# Substitutions in a minibinder against a bacterial peptidase A2 domain-containing protein

The target was a bacterial peptidase A2 domain-containing protein.

Target sequence: MSDLNRYTYISTDPGLGEAGFRPMLPLCLFHQQNSVTGSGLLDTGASVNVMPYDLGIALGYEWERQTTALSLTGNLSQYEARVVLAEAIVGQFEPVRFVFAWTQAKNLPLILGQVNFFIEFDVCFSRSQLSFDVNRKQL

Starting minibinder sequence: MIAMFKGKIYSVEMFSELREEVEKEFGEDVADDFYEMLKQIAEAIKKVQNGEISWKEFAKAYIEAVRKAKYSDLSSELLQ

This is the structural model for those sequences.
């Protein structure tokens, strides 16, 4: 495997020791003339990518102008969510358009879920090594 | 442009503060390298905003800035 596609788990909750390590993927999100350099949690149990409220504000989305709403499950079901599109740069791969459920919830990470992160990328998780490998499908 | 570190959002004006926080955890060499990477990305986004380059040209500049960073393999720890 190429070392360029390999990432490490990081501690997001030091109080939990190794259980607090999470697969966070570095990426750049771009919308209009705004960018965010950060990371997202790889969550195979999430049906959709989820974007926290303040991150969407930083990318230049206006809540009142988003016309497509959807409902999230679990702890986020009590918050409204609206669909936004952003261009994403992952590793050295060509940019990909991601769809996000932009939620009014604020205390959550950027979540990369089935639609559409895992549709576009394959991931191999090596928990014993606290690493994961990301590759882009060409279909 | 923003950057995220340990769940906090840093705007361009706060990058000096961000550098100090990175230095506390990872040391001066890592912090300087990360700060230079962020400056290159911020310069590229200004060119998009000025109409000098397209967003696709920005994407190439972003990838190049990350690739040039000496500690780019620490990106996930640095970009929490």
């Amino acid at each position: 495997m190429s070392d360029l596609n390999r990432y490490t788990y990081i501690s997001t909750d030091p109080g939990l020791g190794e259980a607090g390590f999470r697969p966070m993927l570095p990426l750049c999100l771009f919308h209009q003339q705004n960018s965010v350099t950060g990371s997202g949690l790889l969550d195979t149990g999430a049906s959709v990518n989820v974007m926290p409220y303040d991150l969407g504000i930083a990318l230049g989305y206006e809540w009142e102008r988003q016309t497509t709403a959807l409902s999230l499950t679990g702890n986020l079901s009590q918050y409204e969510a609206r669909v936004v599109l952003a261009e994403a740069i992952v590793g050295q791969f060509e940019p990909v358009r991601f769809v996000f459920a932009w939620t009014q919830a604020k205390n959550l990470p950027l979540i990369l879920g089935q639609v559409n992160f895992f549709i576009e990328f394959d991931v191999c998780f090596s928990r014993s090594q606290l690493s994961f490998d990301v590759n882009r499908k060409q279909l | 442009m923003i950057a995220m570190f340990k769940g906090k959002i840093y705007s361009v004006e706060m990058f000096s503060e961000l550098r100090e926080e990175v230095e506390k955890e990872f040391g001066e060499d890592v912090a300087d390298d990360f700060y230079e990477m962020l400056k290159q990305i911020a310069e590229a986004i200004k060119k998009v905003q000025n109409g000098e380059i397209s967003w696709k040209e920005f994407a190439k500049a972003y990838i190049e800035a990350v690739r040039k960073a000496k500690y780019s393999d620490l990106s996930s720890e640095l970009l929490q």

All structures and binding outcomes here were predicted by computer rather than measured.

## Step 1: L79E

The substitution L79E, in the binder's fourth helix, was computed to be unfavorable. Leu79 had rested against Thr37 and Gly38 of the target while its backbone hydrogen-bonded to the target's Ser39. The glutamate variant could not be placed on the target reliably, so its contacts were unknown. A carboxylate is costly to strip of water, which may have made it a poor replacement for a leucine lying against a strand. The starting design remained the parent sequence.

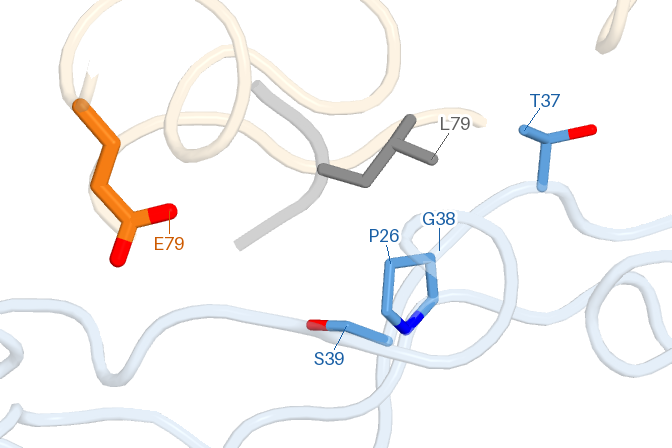
L79E laid onto the earlier pose, with the old side chain in gray, the new one in orange, and target residues Pro26, Thr37, Gly38 and Ser39 in blue. Here and below, any dashes link polar atoms that lie close in one sampled model; the text counts only contacts that most of the models share.

## Step 2: M4T

With M4T, in the binder's first strand, predicted affinity fell. Met4 had paired backbone to backbone with the target's Thr37 and packed against target residues Val36 and Leu55. No dependable model of the variant complex emerged. Threonine generally suits a strand, so the likelier difficulty was its hydroxyl group beside a nonpolar patch. Methionine stayed.

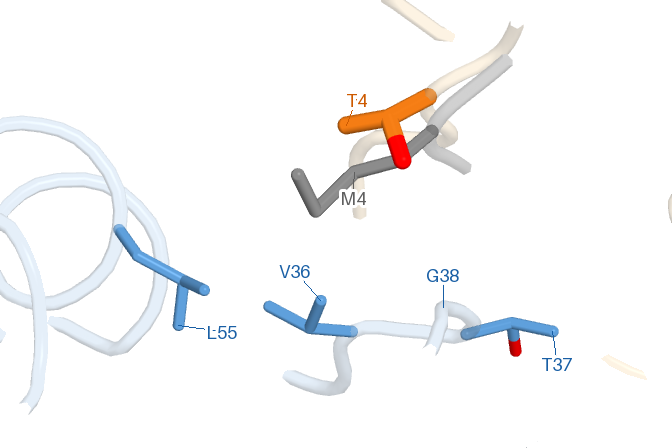
M4T superimposed on the earlier pose, beside target residues Val36, Thr37, Gly38 and Leu55.

## Step 3: I45N

I45N, in the binder's second helix, produced a large predicted gain. Ile45 had made a hydrophobic contact with the target's Phe30. Asn45 instead hydrogen-bonded to the backbone of target residues Gln33 and Ser35, and to the Ser35 side chain. Elsewhere, the binder's Leu38 came against the target's Thr37, and its Val48 against the target's Gln33.

An asparagine amide can both donate and accept hydrogen bonds, which suits a place where a loop runs into a strand and leaves backbone groups available. Those directional bonds were probably worth more than the packing they replaced. The variant became the parent sequence.

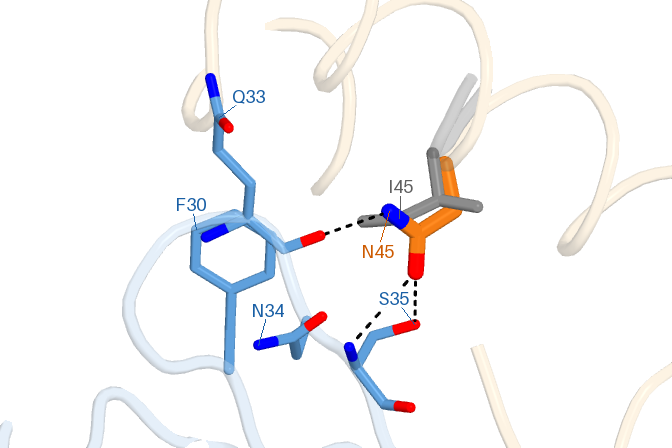
I45N with target residues Phe30, Gln33, Asn34 and Ser35.

## Step 4: A3R

The variant carrying A3R, in the first strand, was predicted to bind much more weakly. The binder's Ala3 had only grazed the target's Thr37, but its neighbors Ile2 and Met4 both made backbone hydrogen bonds to that residue. The arginine variant had no trustworthy bound arrangement. One possible reading was that a long, charged side chain disturbed the fit around the paired strands, and the substitution was dropped.

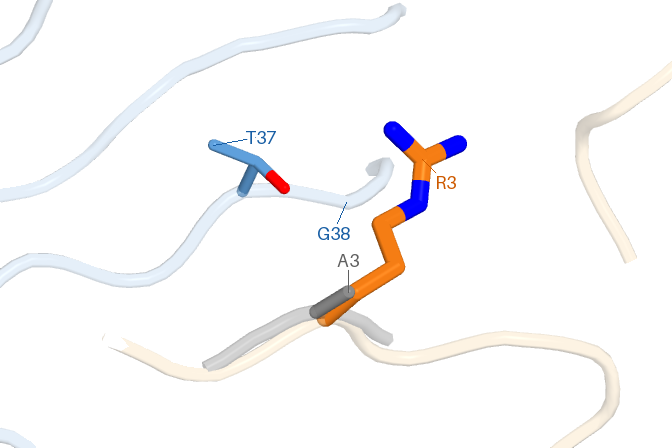
A3R next to target residues Thr37 and Gly38.

## Step 5: A59L

A59L, in the binder's third helix, brought a large predicted loss. Ala59 had sat directly against the target's Ile89, and with leucine the position of the binder became uncertain. Although the target surface here was hydrophobic, an alanine already in contact suggested a close approach with little room for a larger side chain. The parent sequence kept its alanine.

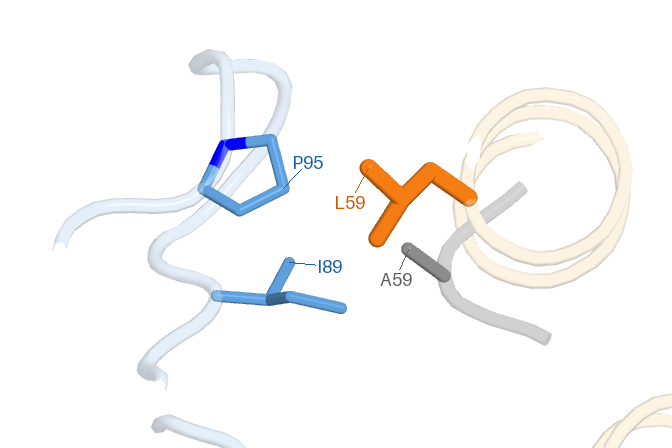
A59L facing target residues Ile89 and Pro95.

## Step 6: W55F

Predicted affinity rose sharply with W55F, also in the third helix. Phe55 lay against the same target residues as Trp55 had: Phe30, Glu87 and Pro95. The binder's Ala59 picked up a contact with the target's Pro95, while its Val48 lost the one with the target's Gln33.

With the partners at position 55 unchanged, the contacts did not readily explain so large an effect. The smaller ring may have preserved aromatic packing while letting the helix settle more snugly. W55F joined I45N in the parent sequence.

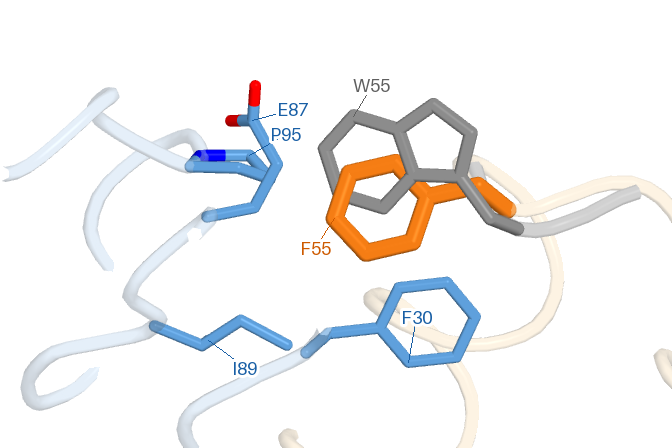
W55F among target residues Phe30, Glu87, Ile89 and Pro95.

## Step 7: Y62L

Further along the third helix, Y62L was computed to be strongly unfavorable. The binder's Tyr62 had spanned Cys28 and Ile89, on separate strands of the target. The variant gave no reliable complex to inspect, but leucine is shorter and lacks a flat ring, so it plausibly could not cover the same surface. Tyrosine was retained.

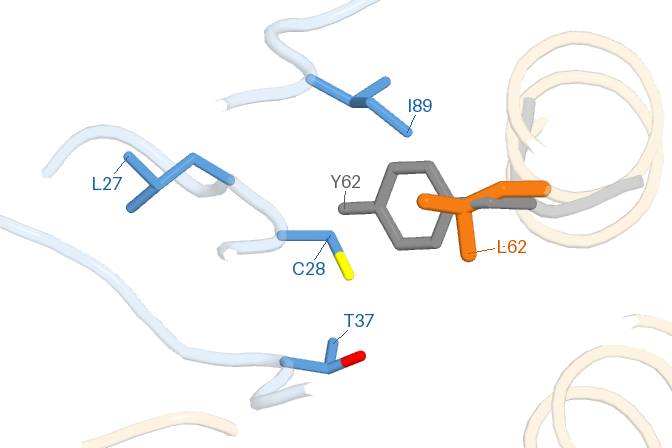
Y62L with target residues Leu27, Cys28, Thr37 and Ile89.

## Step 8: L38K and F58H

L38K in the second helix and F58H in the third were together predicted to be very harmful. The binder's Leu38 had contacted the target's Thr37, and its Phe58 had nestled among target residues Cys28, Phe30, Ser35 and Ile89. How the double variant would sit on the target was unresolved.

Both substitutions put polar groups where nonpolar side chains had packed. Histidine seemed a poor match for the largely hydrophobic surroundings of position 58, but neither change was tried alone, so the loss could not be assigned to one of them. Neither was carried forward.

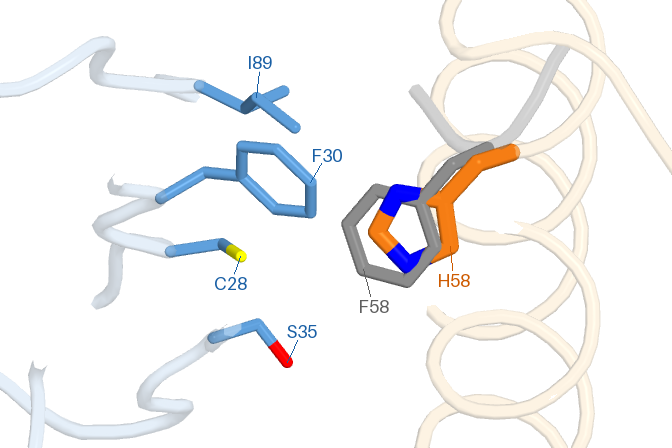
F58H laid onto the earlier pose, among target residues Cys28, Phe30, Ser35 and Ile89.

## Step 9: S72R and S75L

With S72R and S75L, both in the fourth helix, the design was predicted to bind more tightly. In the parent sequence, Ser72 had no consistent partner and Ser75 only brushed the target's Thr8. Afterward, Arg72 just reached the target's Leu4, and Leu75 packed against the target's Pro26. The binder's Ser76 also leaned on Pro26 and hydrogen-bonded to the backbone of the target's Met24, while the binder's Met4 regained its contact with the target's Val36.

Leucine is a natural partner for the nonpolar ring of proline and may have helped seat the helix, although the credit belonged to the pair. Both substitutions entered the parent sequence.

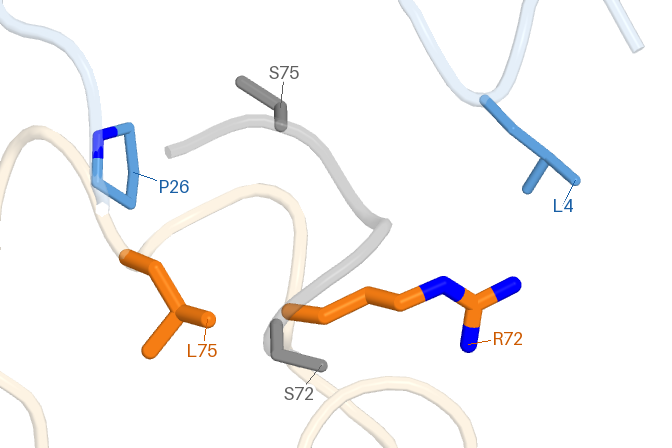
S75L and S72R near target residues Leu4 and Pro26, with the old binder laid onto the new pose.

## Step 10: A3R and L79K

Combining A3R in the first strand with L79K in the fourth helix gave a predicted loss. Arg3 lay against the target's Thr37, as did the binder's Ile41 and Tyr62. Lys79 contacted the target's Leu130, giving up the leucine's packing with target residues Thr37 and Gly38 and its backbone hydrogen bond to Ser39. The binder's Met4 also came away from the target's Val36 and Gly38, and its Ile9 from the target's Leu55.

Arginine could thus be accommodated in this background, but the new contacts apparently did not repay those lost. Either substitution could have been responsible, and both were discarded.

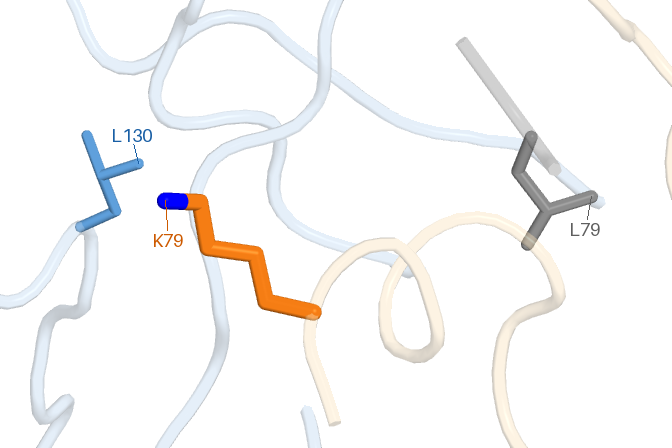
L79K beside target residue Leu130, with the old binder superimposed on the new pose.

## Step 11: A3H and R67S

Predicted affinity fell when A3H, in the first strand, was paired with R67S, in the third helix. His3 packed against the target's Thr37 and hydrogen-bonded to both its backbone and its side chain, where alanine had scarcely touched it. Binder residues Met1, Ile41 and Tyr62 also gathered on that threonine. In exchange, the binder's Met4, Ile9 and Leu38 lost their respective contacts with the target's Gly38, Leu55 and Thr37.

Position 67 only skimmed the target's Gln92, whether arginine or serine. The rearrangement pointed toward the histidine, though this step alone could not separate the two. The parent sequence was unchanged.

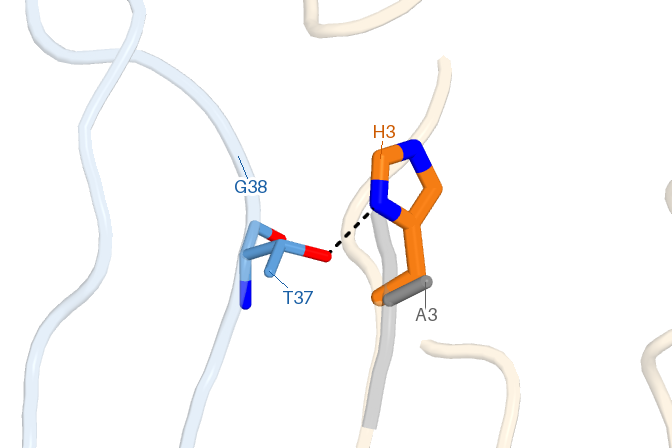
A3H with target residues Thr37 and Gly38.

## Step 12: M4V

M4V, in the first strand, was predicted to be harmless, with no clear gain. Val4 kept the backbone pairing with the target's Thr37 and the contact with Gly38, but no longer reached Val36 or Leu55. The reach of methionine therefore appeared dispensable. Valine is nearly the same shape as threonine, which suggested that polarity rather than size lay behind the predicted loss with M4T, although the parent sequences differed. Met4 was kept.

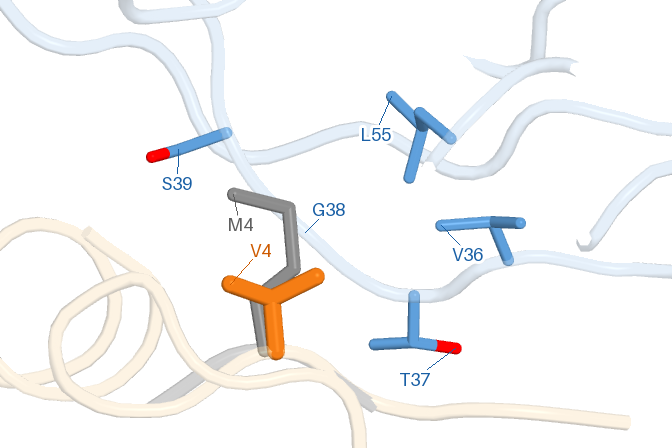
M4V alongside target residues Val36, Thr37, Gly38, Ser39 and Leu55.

## Step 13: Y62S

The third-helix variant Y62S was predicted to bind more weakly. Ser62 made only glancing contact with the target's Cys28 and Ile89, which the tyrosine ring had covered, and it was not adopted. Since both a small polar residue and an aliphatic one had fallen short here, the broad ring was probably what mattered. The contacts did not show why leucine, in an earlier background, had cost more than serine.

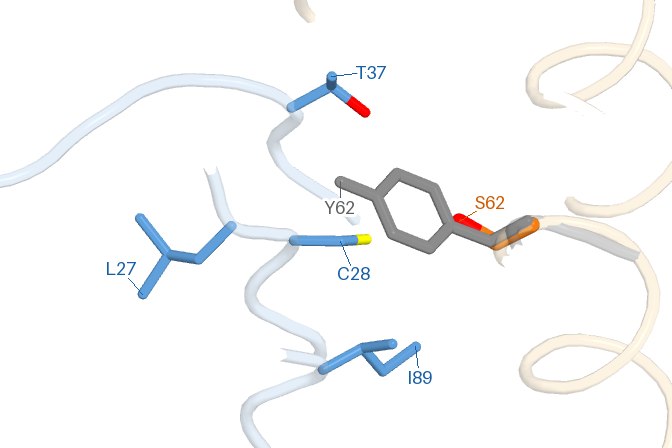
Y62S opposite target residues Leu27, Cys28, Thr37 and Ile89.

## Step 14: V48A

V48A, in the second helix, left predicted affinity about where it was. The binder's Val48 had by then been resting on the target's Phe30, whereas Ala48 hardly reached Phe30 or Gln33. The valine contact seemed to add little, perhaps because the binder's Phe55 and Phe58 already engaged the same ring. The parent sequence stayed as it was.

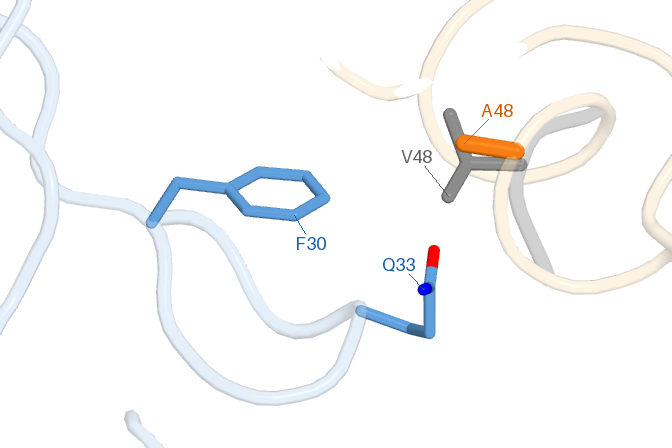
V48A near target residues Phe30 and Gln33.

## Step 15: Q80H

At the binder's C-terminus, Q80H was computed to be neutral. Gln80 had lain against the target's Ile10, and His80 kept that contact while adding one with the target's Met24. Terminal residues are often mobile, which may be why the extra packing made no evident difference. Glutamine remained.

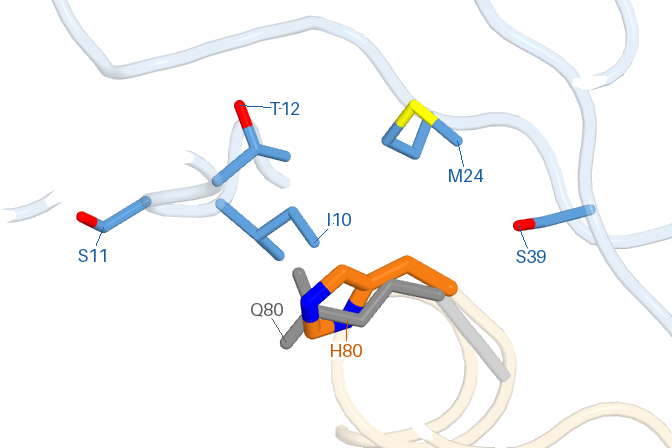
Q80H with target residues Ile10, Ser11, Thr12, Met24 and Ser39.

## Step 16: A3H

On its own, the first-strand substitution A3H was predicted to be harmful. His3 again packed against the target's Thr37 and hydrogen-bonded to its backbone and side chain. The binder's Met1 and Ile41 joined it there, and its Leu79 reached the target's Pro26. Once more, binder residues Met4, Ile9 and Leu38 parted from target residues Gly38, Leu55 and Thr37, respectively.

Histidine was therefore sufficient for a predicted loss like that of step 11. Taken with the arginine variants, this suggested that a large side chain at position 3 disrupted neighboring packing that was worth more than the contacts it added. Alanine was retained.

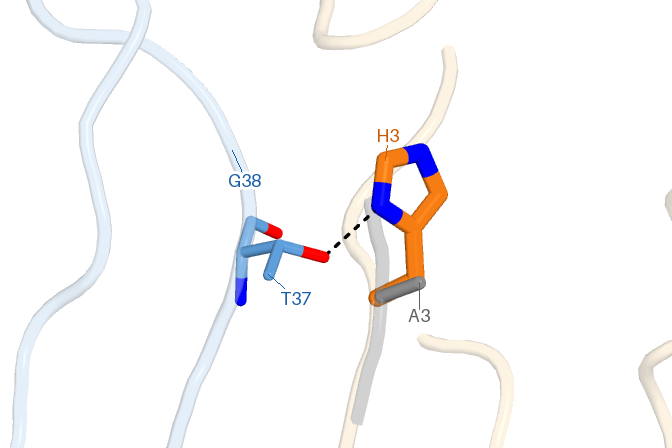
A3H beside target residues Thr37 and Gly38.

## Step 17: R67K

R67K, in the third helix, made no appreciable difference to predicted affinity. Lysine, like arginine, had only a marginal contact with the target's Gln92. The result fitted an exchange that preserved charge at the rim of the interface, and the substitution was not carried forward.

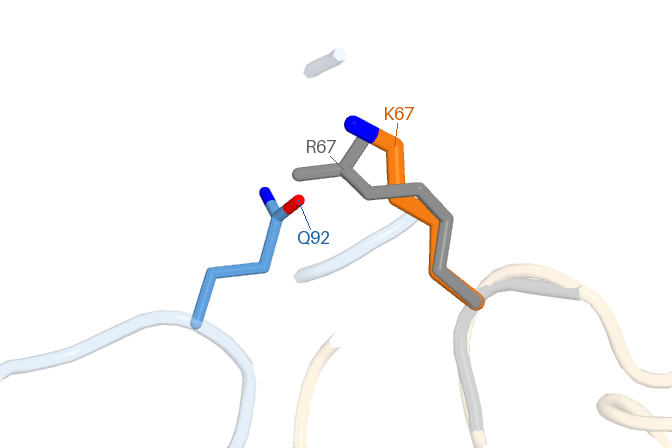
R67K next to target residue Gln92.

## The best design

The best design was the parent sequence established in step 9, carrying I45N, W55F, S72R and S75L. It was predicted to bind far more tightly than the starting design, and its interface was modelled with confidence.

Final sequence: MIAMFKGKIYSVEMFSELREEVEKEFGEDVADDFYEMLKQIAEANKKVQNGEISFKEFAKAYIEAVRKAKYRDLLSELLQ

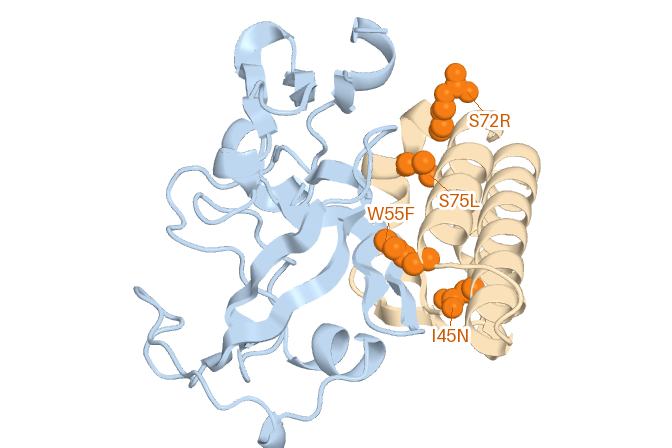
The whole final complex, with the target in pale blue, the binder in pale orange and the side chains that differ from the start as orange spheres.

## What this target wants from a binder

The predictions favored a binder strand paired with the target's Ser35 and Thr37 through the backbone of binder positions 2 and 4. Position 4 did best with a nonpolar side chain, either methionine or valine. Position 3 did best as alanine, even though larger residues could make more contact themselves. Nearby, the target's Gln33 and Ser35 were better served by a hydrogen-bonding asparagine at binder position 45 than by isoleucine.

Over the hydrophobic surface formed by the target's Cys28, Phe30, Ile89 and Pro95, the predictions favored a closely fitted helix, with phenylalanine rather than tryptophan at binder position 55, a small alanine at 59 and a tyrosine ring at 62. The binder's Phe58 and Ile63 completed that face, though neither was varied alone. In the fourth helix, the favored arrangement had Leu75, introduced together with Arg72, against the target's Pro26, and Leu79 against the target's Thr37 and Gly38. Binder positions 48, 67 and 80 tolerated the single substitutions tried there.

The predictions argued against bulk at binder positions 3 and 59, a polar side chain at 4, loss of the ring at 62, charge at 79, and the combined replacement of Leu38 and Phe58 with polar residues.